# Nanobody substitutions against thiamin biosynthesis protein S

The target is thiamin biosynthesis protein S, a small sulfur carrier, here from the red algal group Nemaliophycidae.

Target sequence: MQKQDFNIRINGEPFHCAQPITVYDLLVYLDIDIKANIVEYNHDILDVNKLRTTFVQEHDRIEIITLVGGG

The binder is a 121-residue nanobody (VHH).

Starting sequence: QVQLVESGGGLVQPGGSLRLSCAASGRGINEYSMNWVRQPPGKGLEWVSGITGGSILWFYADSVEGRFTIIRDNDKKMVYLQMTSLKTEDTAVYYCAKGGKRLSPYNLDYEGQGTQVTVSS

Here is the predicted structure of the unmutated complex.
Amino acid sequence: MQKQDFNIRINGEPFHCAQPITVYDLLVYLDIDIKANIVEYNHDILDVNKLRTTFVQEHDRIEIITLVGGG
Amino acid sequence: QVQLVESGGGLVQPGGSLRLSCAASGRGINEYSMNWVRQPPGKGLEWVSGITGGSILWFYADSVEGRFTIIRDNDKKMVYLQMTSLKTEDTAVYYCAKGGKRLSPYNLDYEGQGTQVTVSS
């Protein structure tokens, strides 16, 4: 098993990952409600259907955008 | 039902190193995120670092990134904070805090007495 850790950025903050995990797993670890947020993955909006199949990699930039007011 | 005991604090010179330990007891403790928070003299609590139960994801406050390392050993039920390049502003009482199963700097449970770190010439 690979033990190499790497850095990603989430809303500009550096996070350390022990292994590639899906964007879905990342949101769960961060207690982020998928229904209340949009994910921008490396400058592209990531479709909800791709959350479980997109793995984070070193130097990835992830922006989590909270949906407000839209009722 | 969860008990957290911090240790390893002390007096150290600027530029020095310390390793804080947190002994955690309680059922299912390995599934929860664990965090370090600190309280500088006369100030409120400041979150320092957090790590998931499986040590998959962890992060640090900007003020300590690159100098502090959070380490978790679930077999020994220990969480550590390895501190290097210590500065006088790191002077604080440090607490170990249990979070939820998710990594969040909010809603942390801390019950220990803390361990004093003093960085002074």

Residues are numbered sequentially along each chain, without an antibody numbering scheme. All structures and binding effects described here are model predictions, not experimental findings.

The site on the target comprises a strand from E13 to C17, the helical residues L26, V28, Y29 and L30, and the loop residues D5, A18, Q19, I21 and D31. In the starting design, binder residues 56 to 60 lie along that strand and the loop after it, while binder R102 and L103 meet the end of the helix. Each trial makes one substitution in the running best, which at first is the starting design.

Trial 1. The I56F variant, modelled in complex with the target, is seemingly a weaker binder than the starting design. Binder I56 forms a backbone hydrogen bond with target A18 and rests against Q19, I21 and Y29. With phenylalanine, the complex cannot be placed reliably. A rigid ring may fit poorly between the target's loop and helix, and I56 stays.

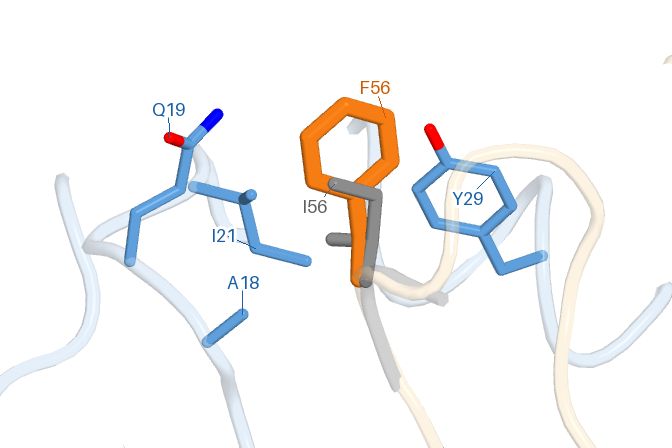
I56F beside target A18, Q19, I21 and Y29, with the old side chain in gray, the new one in orange and target residues in blue. Throughout, dashed lines are the polar contacts of just the one model drawn; some don't hold up in repeat predictions, and the text doesn't count them.

Trial 2. For L57R, the predicted result is a large loss of binding relative to the running best. Binder L57 sits against target F15, L26 and L30, a hydrophobic patch spanning strand and helix. The arginine variant has no dependable binding geometry. A likely reason is the cost of taking a long, charged side chain out of water and into nonpolar surroundings.

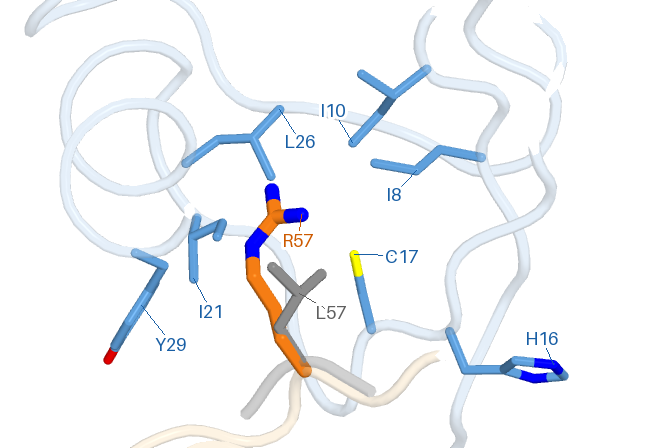
L57R laid onto the earlier design's pose, near target I8, I10, H16, C17, I21, L26 and Y29.

Trial 3. The predicted affinity of the R102T variant, set against the running best, comes out ahead. Binder R102 forms a salt bridge with target D31; threonine gives that up but still touches D31 and adds Y29. Elsewhere, binder E65 gains contact with target P14, and binder I56 loses target I21. Compact packing against the helix may be worth more than the charge pair. T102 is carried forward.

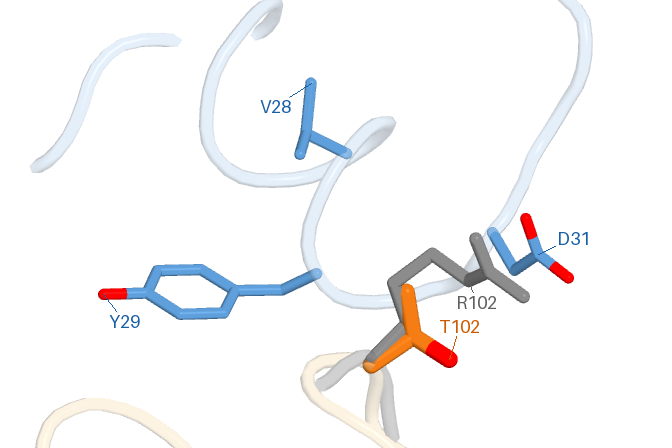
R102T with target V28, Y29 and D31.

Trial 4. Against the target, the T102K form is predicted to perform far worse than the running best. Lysine keeps the contact with target D31, without a salt bridge, and loses Y29. A new contact between binder L103 and target F15 does not appear to compensate. Placing a positive charge near an acidic residue does not ensure that the two pair up.

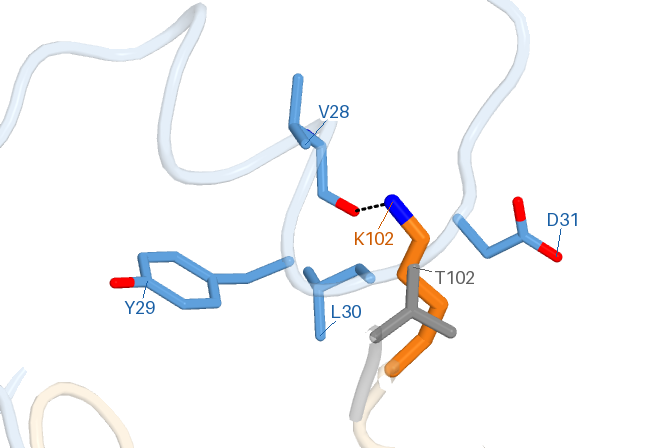
T102K with target V28, Y29, L30 and D31.

Trial 5. The modelled interface after L57V is plausibly much less stable. In the running best, binder L57 touches target F15, L26 and Y29, whereas valine reaches only Y29. Both side chains are hydrophobic, but valine is a carbon shorter, which suggests that this position needs reach as well as nonpolar character.

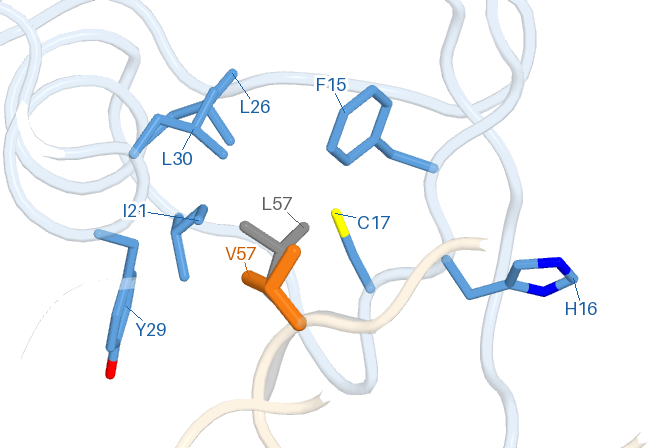
L57V amid target F15, I21, L26, Y29 and L30.

Trial 6. Modelled with the target, the W58M variant appears to be a far weaker binder than the running best. Binder W58 lies across target D5, H16, C17 and A18, and its backbone hydrogen-bonds to that of H16. No trustworthy arrangement emerges with methionine. A flexible chain probably cannot replace the broad, flat surface of the indole ring.

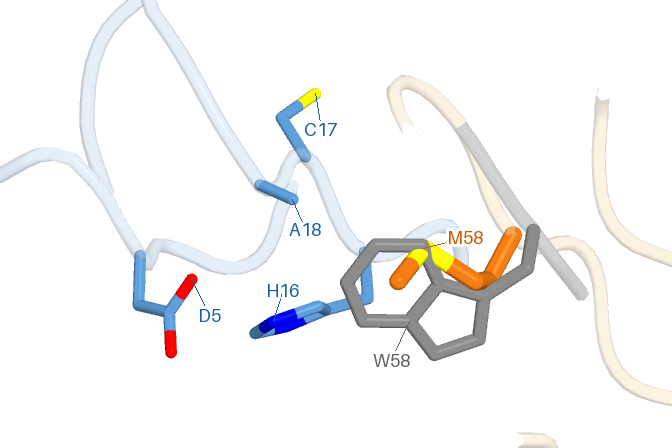
W58M with target D5, H16, C17 and A18.

Trial 7. For L103V, computed binding shows a loss relative to the running best. Leucine and valine both make the same backbone hydrogen bond with target Y29, so the contacts do not explain the difference. The binder keeps L103.

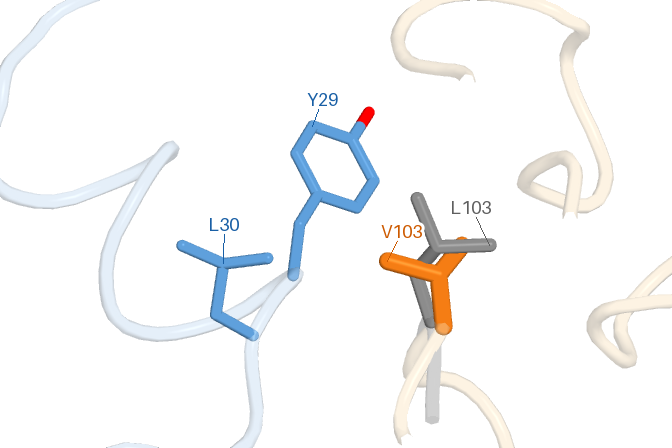
L103V next to target Y29 and L30.

Trial 8. The expected affinity of the G54D variant comes out ahead of the running best. Binder G54 has no persistent contact with the target, while aspartate both touches target Y29 and hydrogen-bonds to it. Tyrosine offers a polar hydroxyl as well as a ring, and a carboxylate is a plausible partner for that hydroxyl. D54 joins T102 in the running best.

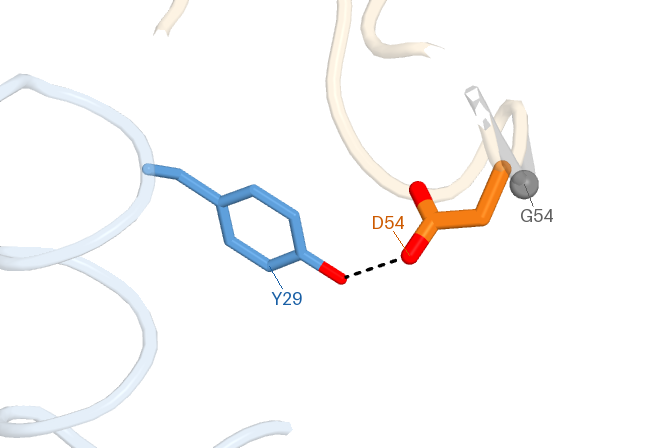
G54D next to target Y29.

Trial 9. The T52N form is predicted to perform worse against the target than the running best. Asparagine touches target Y29, as threonine does, but binder L57 loses its own contact with Y29. The effect may therefore be indirect, with a longer, more polar side chain disturbing the packing around the tyrosine.

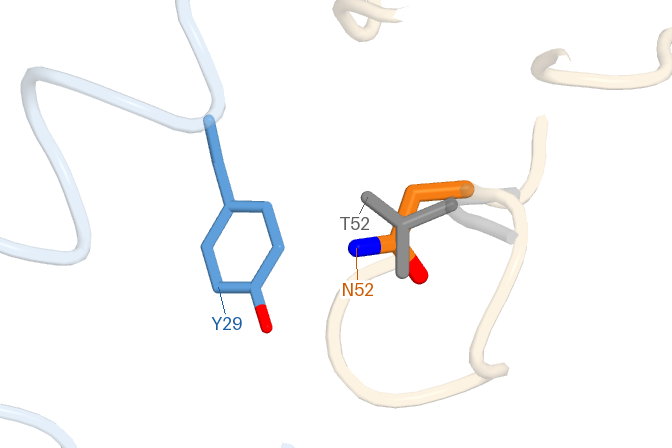
T52N next to target Y29.

Trial 10. After W58Q, the computed interface is plausibly far less stable. Glutamine retains the backbone hydrogen bond and packing with target H16 but loses D5, C17 and A18. Neighbouring contacts shift too: binder Y60 and E65 lose their interactions with target H16, binder F59 meets target E13, binder Y60 forms a backbone hydrogen bond with target P14, and binder D62 forms a salt bridge with target R9. These additions apparently cannot make up for the tryptophan's coverage.

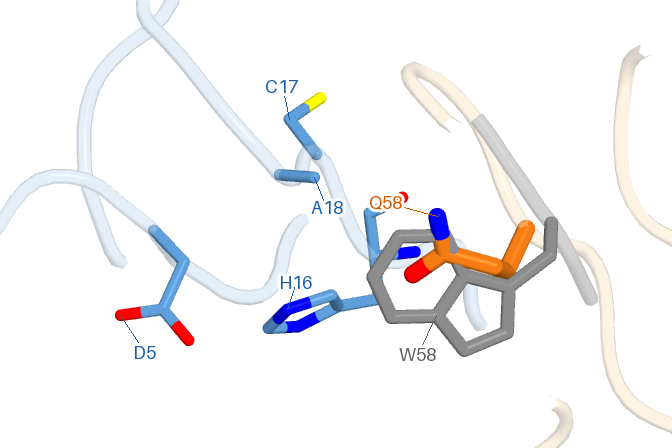
W58Q with target D5, H16, C17 and A18.

Trial 11. The L57W variant, modelled in complex, is seemingly a much weaker binder than the running best. Leucine here contacts target F15, L26, Y29 and L30, while the tryptophan variant settles into no reliable position. Taken with the valine result, this suggests a hydrophobic pocket that can be overfilled as well as underfilled.

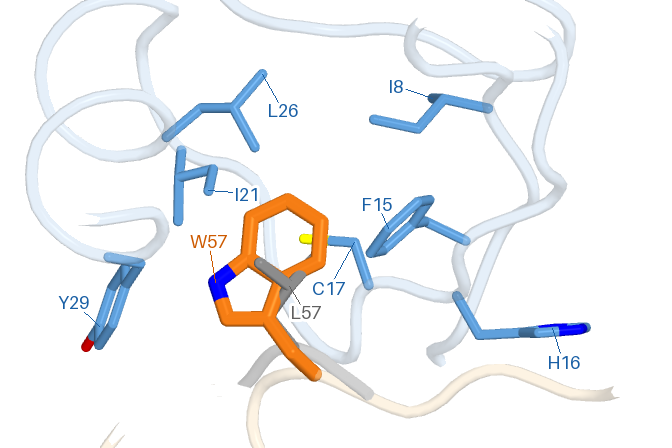
L57W amid target I8, F15, I21, L26 and Y29.

Trial 12. For T52F, the result is a large loss in predicted binding relative to the running best. Phenylalanine preserves the contact with target Y29, but binder L57 loses target L30. As with asparagine, a larger residue at binder position 52 costs L57 a contact, so threonine's compactness may help that leucine seat properly.

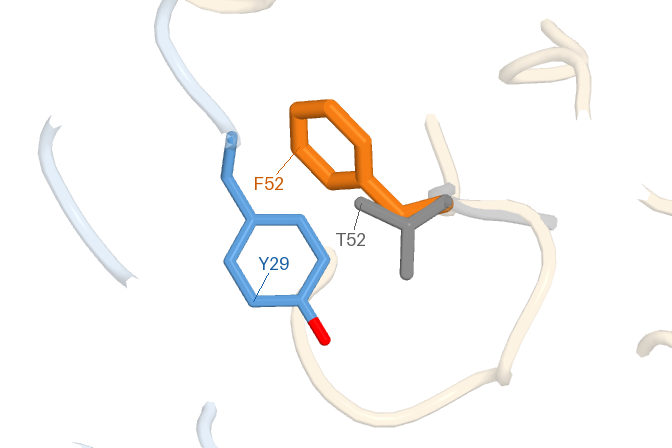
T52F next to target Y29.

Trial 13. The computed affinity of the T102R variant, set against the running best, comes out behind. Restoring the original arginine brings back the salt bridge with target D31 and removes this position's contact with target Y29. This mirrors trial 3, now with binder D54 present, and supports the inference that close packing matters more here than charge.

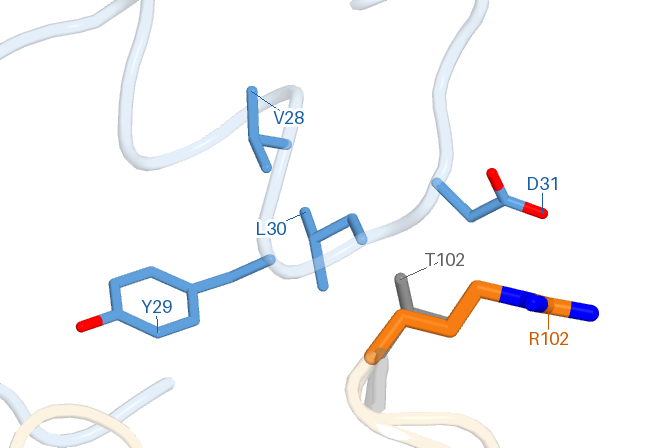
T102R with target V28, Y29, L30 and D31.

Trial 14. Against the target, the L57M form is expected to perform worse than the running best. Methionine keeps target F15, L26 and Y29 and exchanges L30 for I21. The setback is milder than with arginine, valine or tryptophan, probably because methionine approximates leucine's size and hydrophobicity. Its flexible, unbranched chain may still fit less snugly.

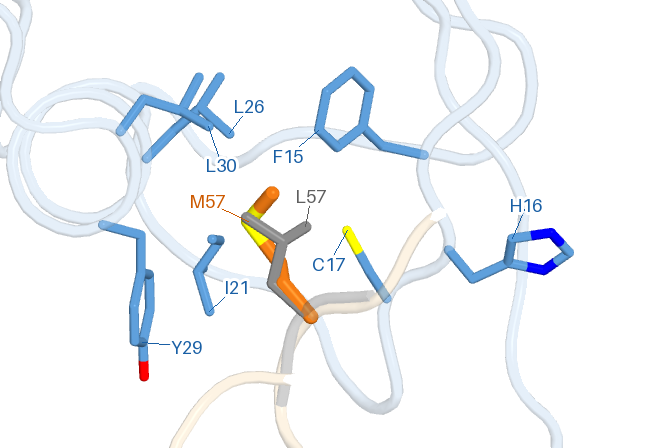
L57M amid target F15, I21, L26, Y29 and L30.

Trial 15. The predicted interface after W58N is plausibly much less stable. Tryptophan spans target D5, H16, C17 and A18, but the asparagine complex is too uncertain for its contacts to be read. Like methionine and glutamine, asparagine presumably offers too little surface to cover this stretch.

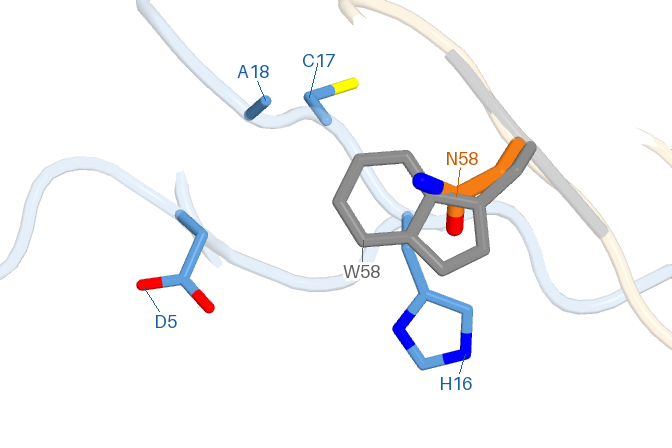
W58N with target D5, H16, C17 and A18.

Trial 16. The F59T variant, modelled with the target, is seemingly a stronger binder than the running best. Binder F59 rests against target F15; threonine keeps that contact and adds a hydrogen bond to the backbone of target P14. A small hydroxyl-bearing residue may suit the strand edge because it can satisfy a backbone group that a phenyl ring cannot. T59 is carried forward.

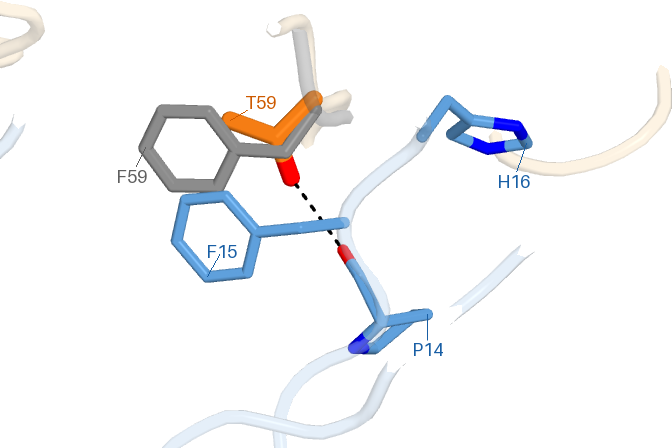
F59T alongside target P14, F15 and H16.

Trial 17. For P105R, predicted binding is at parity with the running best. Binder P105 makes no lasting target contact, whereas arginine forms a salt bridge with target E13, and binder D62 no longer sits near that like charge. Both changes look favorable, so the contacts alone do not explain the even result. P105 stays.

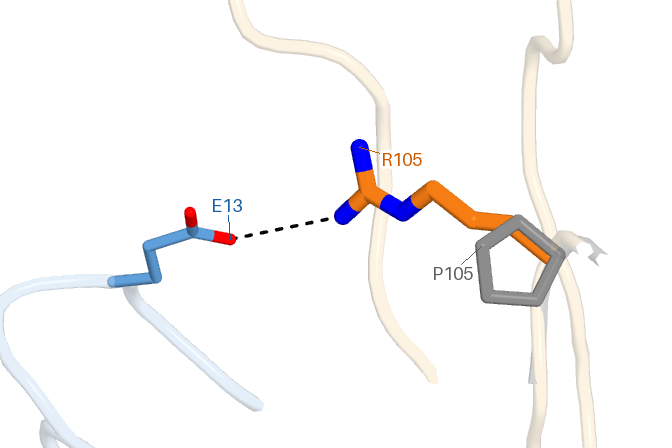
P105R next to target E13.

The overall best design comes from trial 16. It carries G54D, F59T and R102T, has a confidently modelled interface, and is predicted to bind far better than the starting design.

Final sequence: QVQLVESGGGLVQPGGSLRLSCAASGRGINEYSMNWVRQPPGKGLEWVSGITGDSILWTYADSVEGRFTIIRDNDKKMVYLQMTSLKTEDTAVYYCAKGGKTLSPYNLDYEGQGTQVTVSS

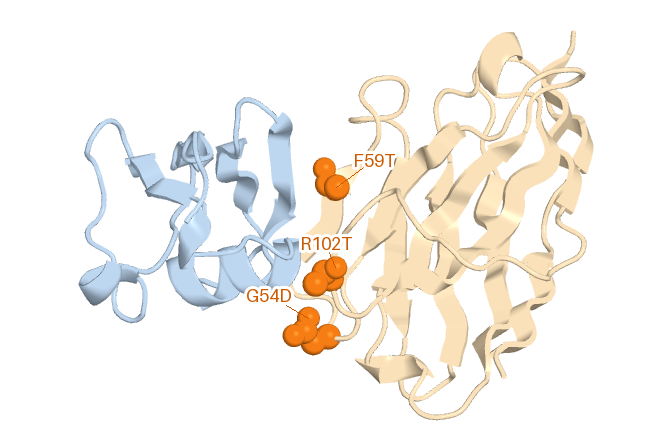
The whole final complex, with the target in pale blue, the binder in pale orange and side chains that differ from the start as orange spheres.

The predictions favor an interface built around binder L57 and W58. Position 57 needs a medium-sized hydrophobic side chain against target F15, L26, Y29 and L30, and leucine outperforms the shorter, bulkier, charged and more flexible alternatives tried. Position 58 does best with tryptophan's broad ring across target D5, H16, C17 and A18. Binder I56, W58 and L103 supply backbone hydrogen bonds to target A18, H16 and Y29 respectively, and I56 and L103 each beat the one replacement tried.

Around this core, the predictions favor compact polar side chains on the binder: threonine at 52 and 102 against target Y29, aspartate at 54 to hydrogen-bond with that tyrosine, and threonine at 59 to reach the backbone of target P14. They argue against added bulk at binder positions 52 and 56, smaller residues at 58, and long positive side chains at 102. A salt bridge alone is a poor reason to choose a residue here, since no variant that gains one is predicted to improve on the running best.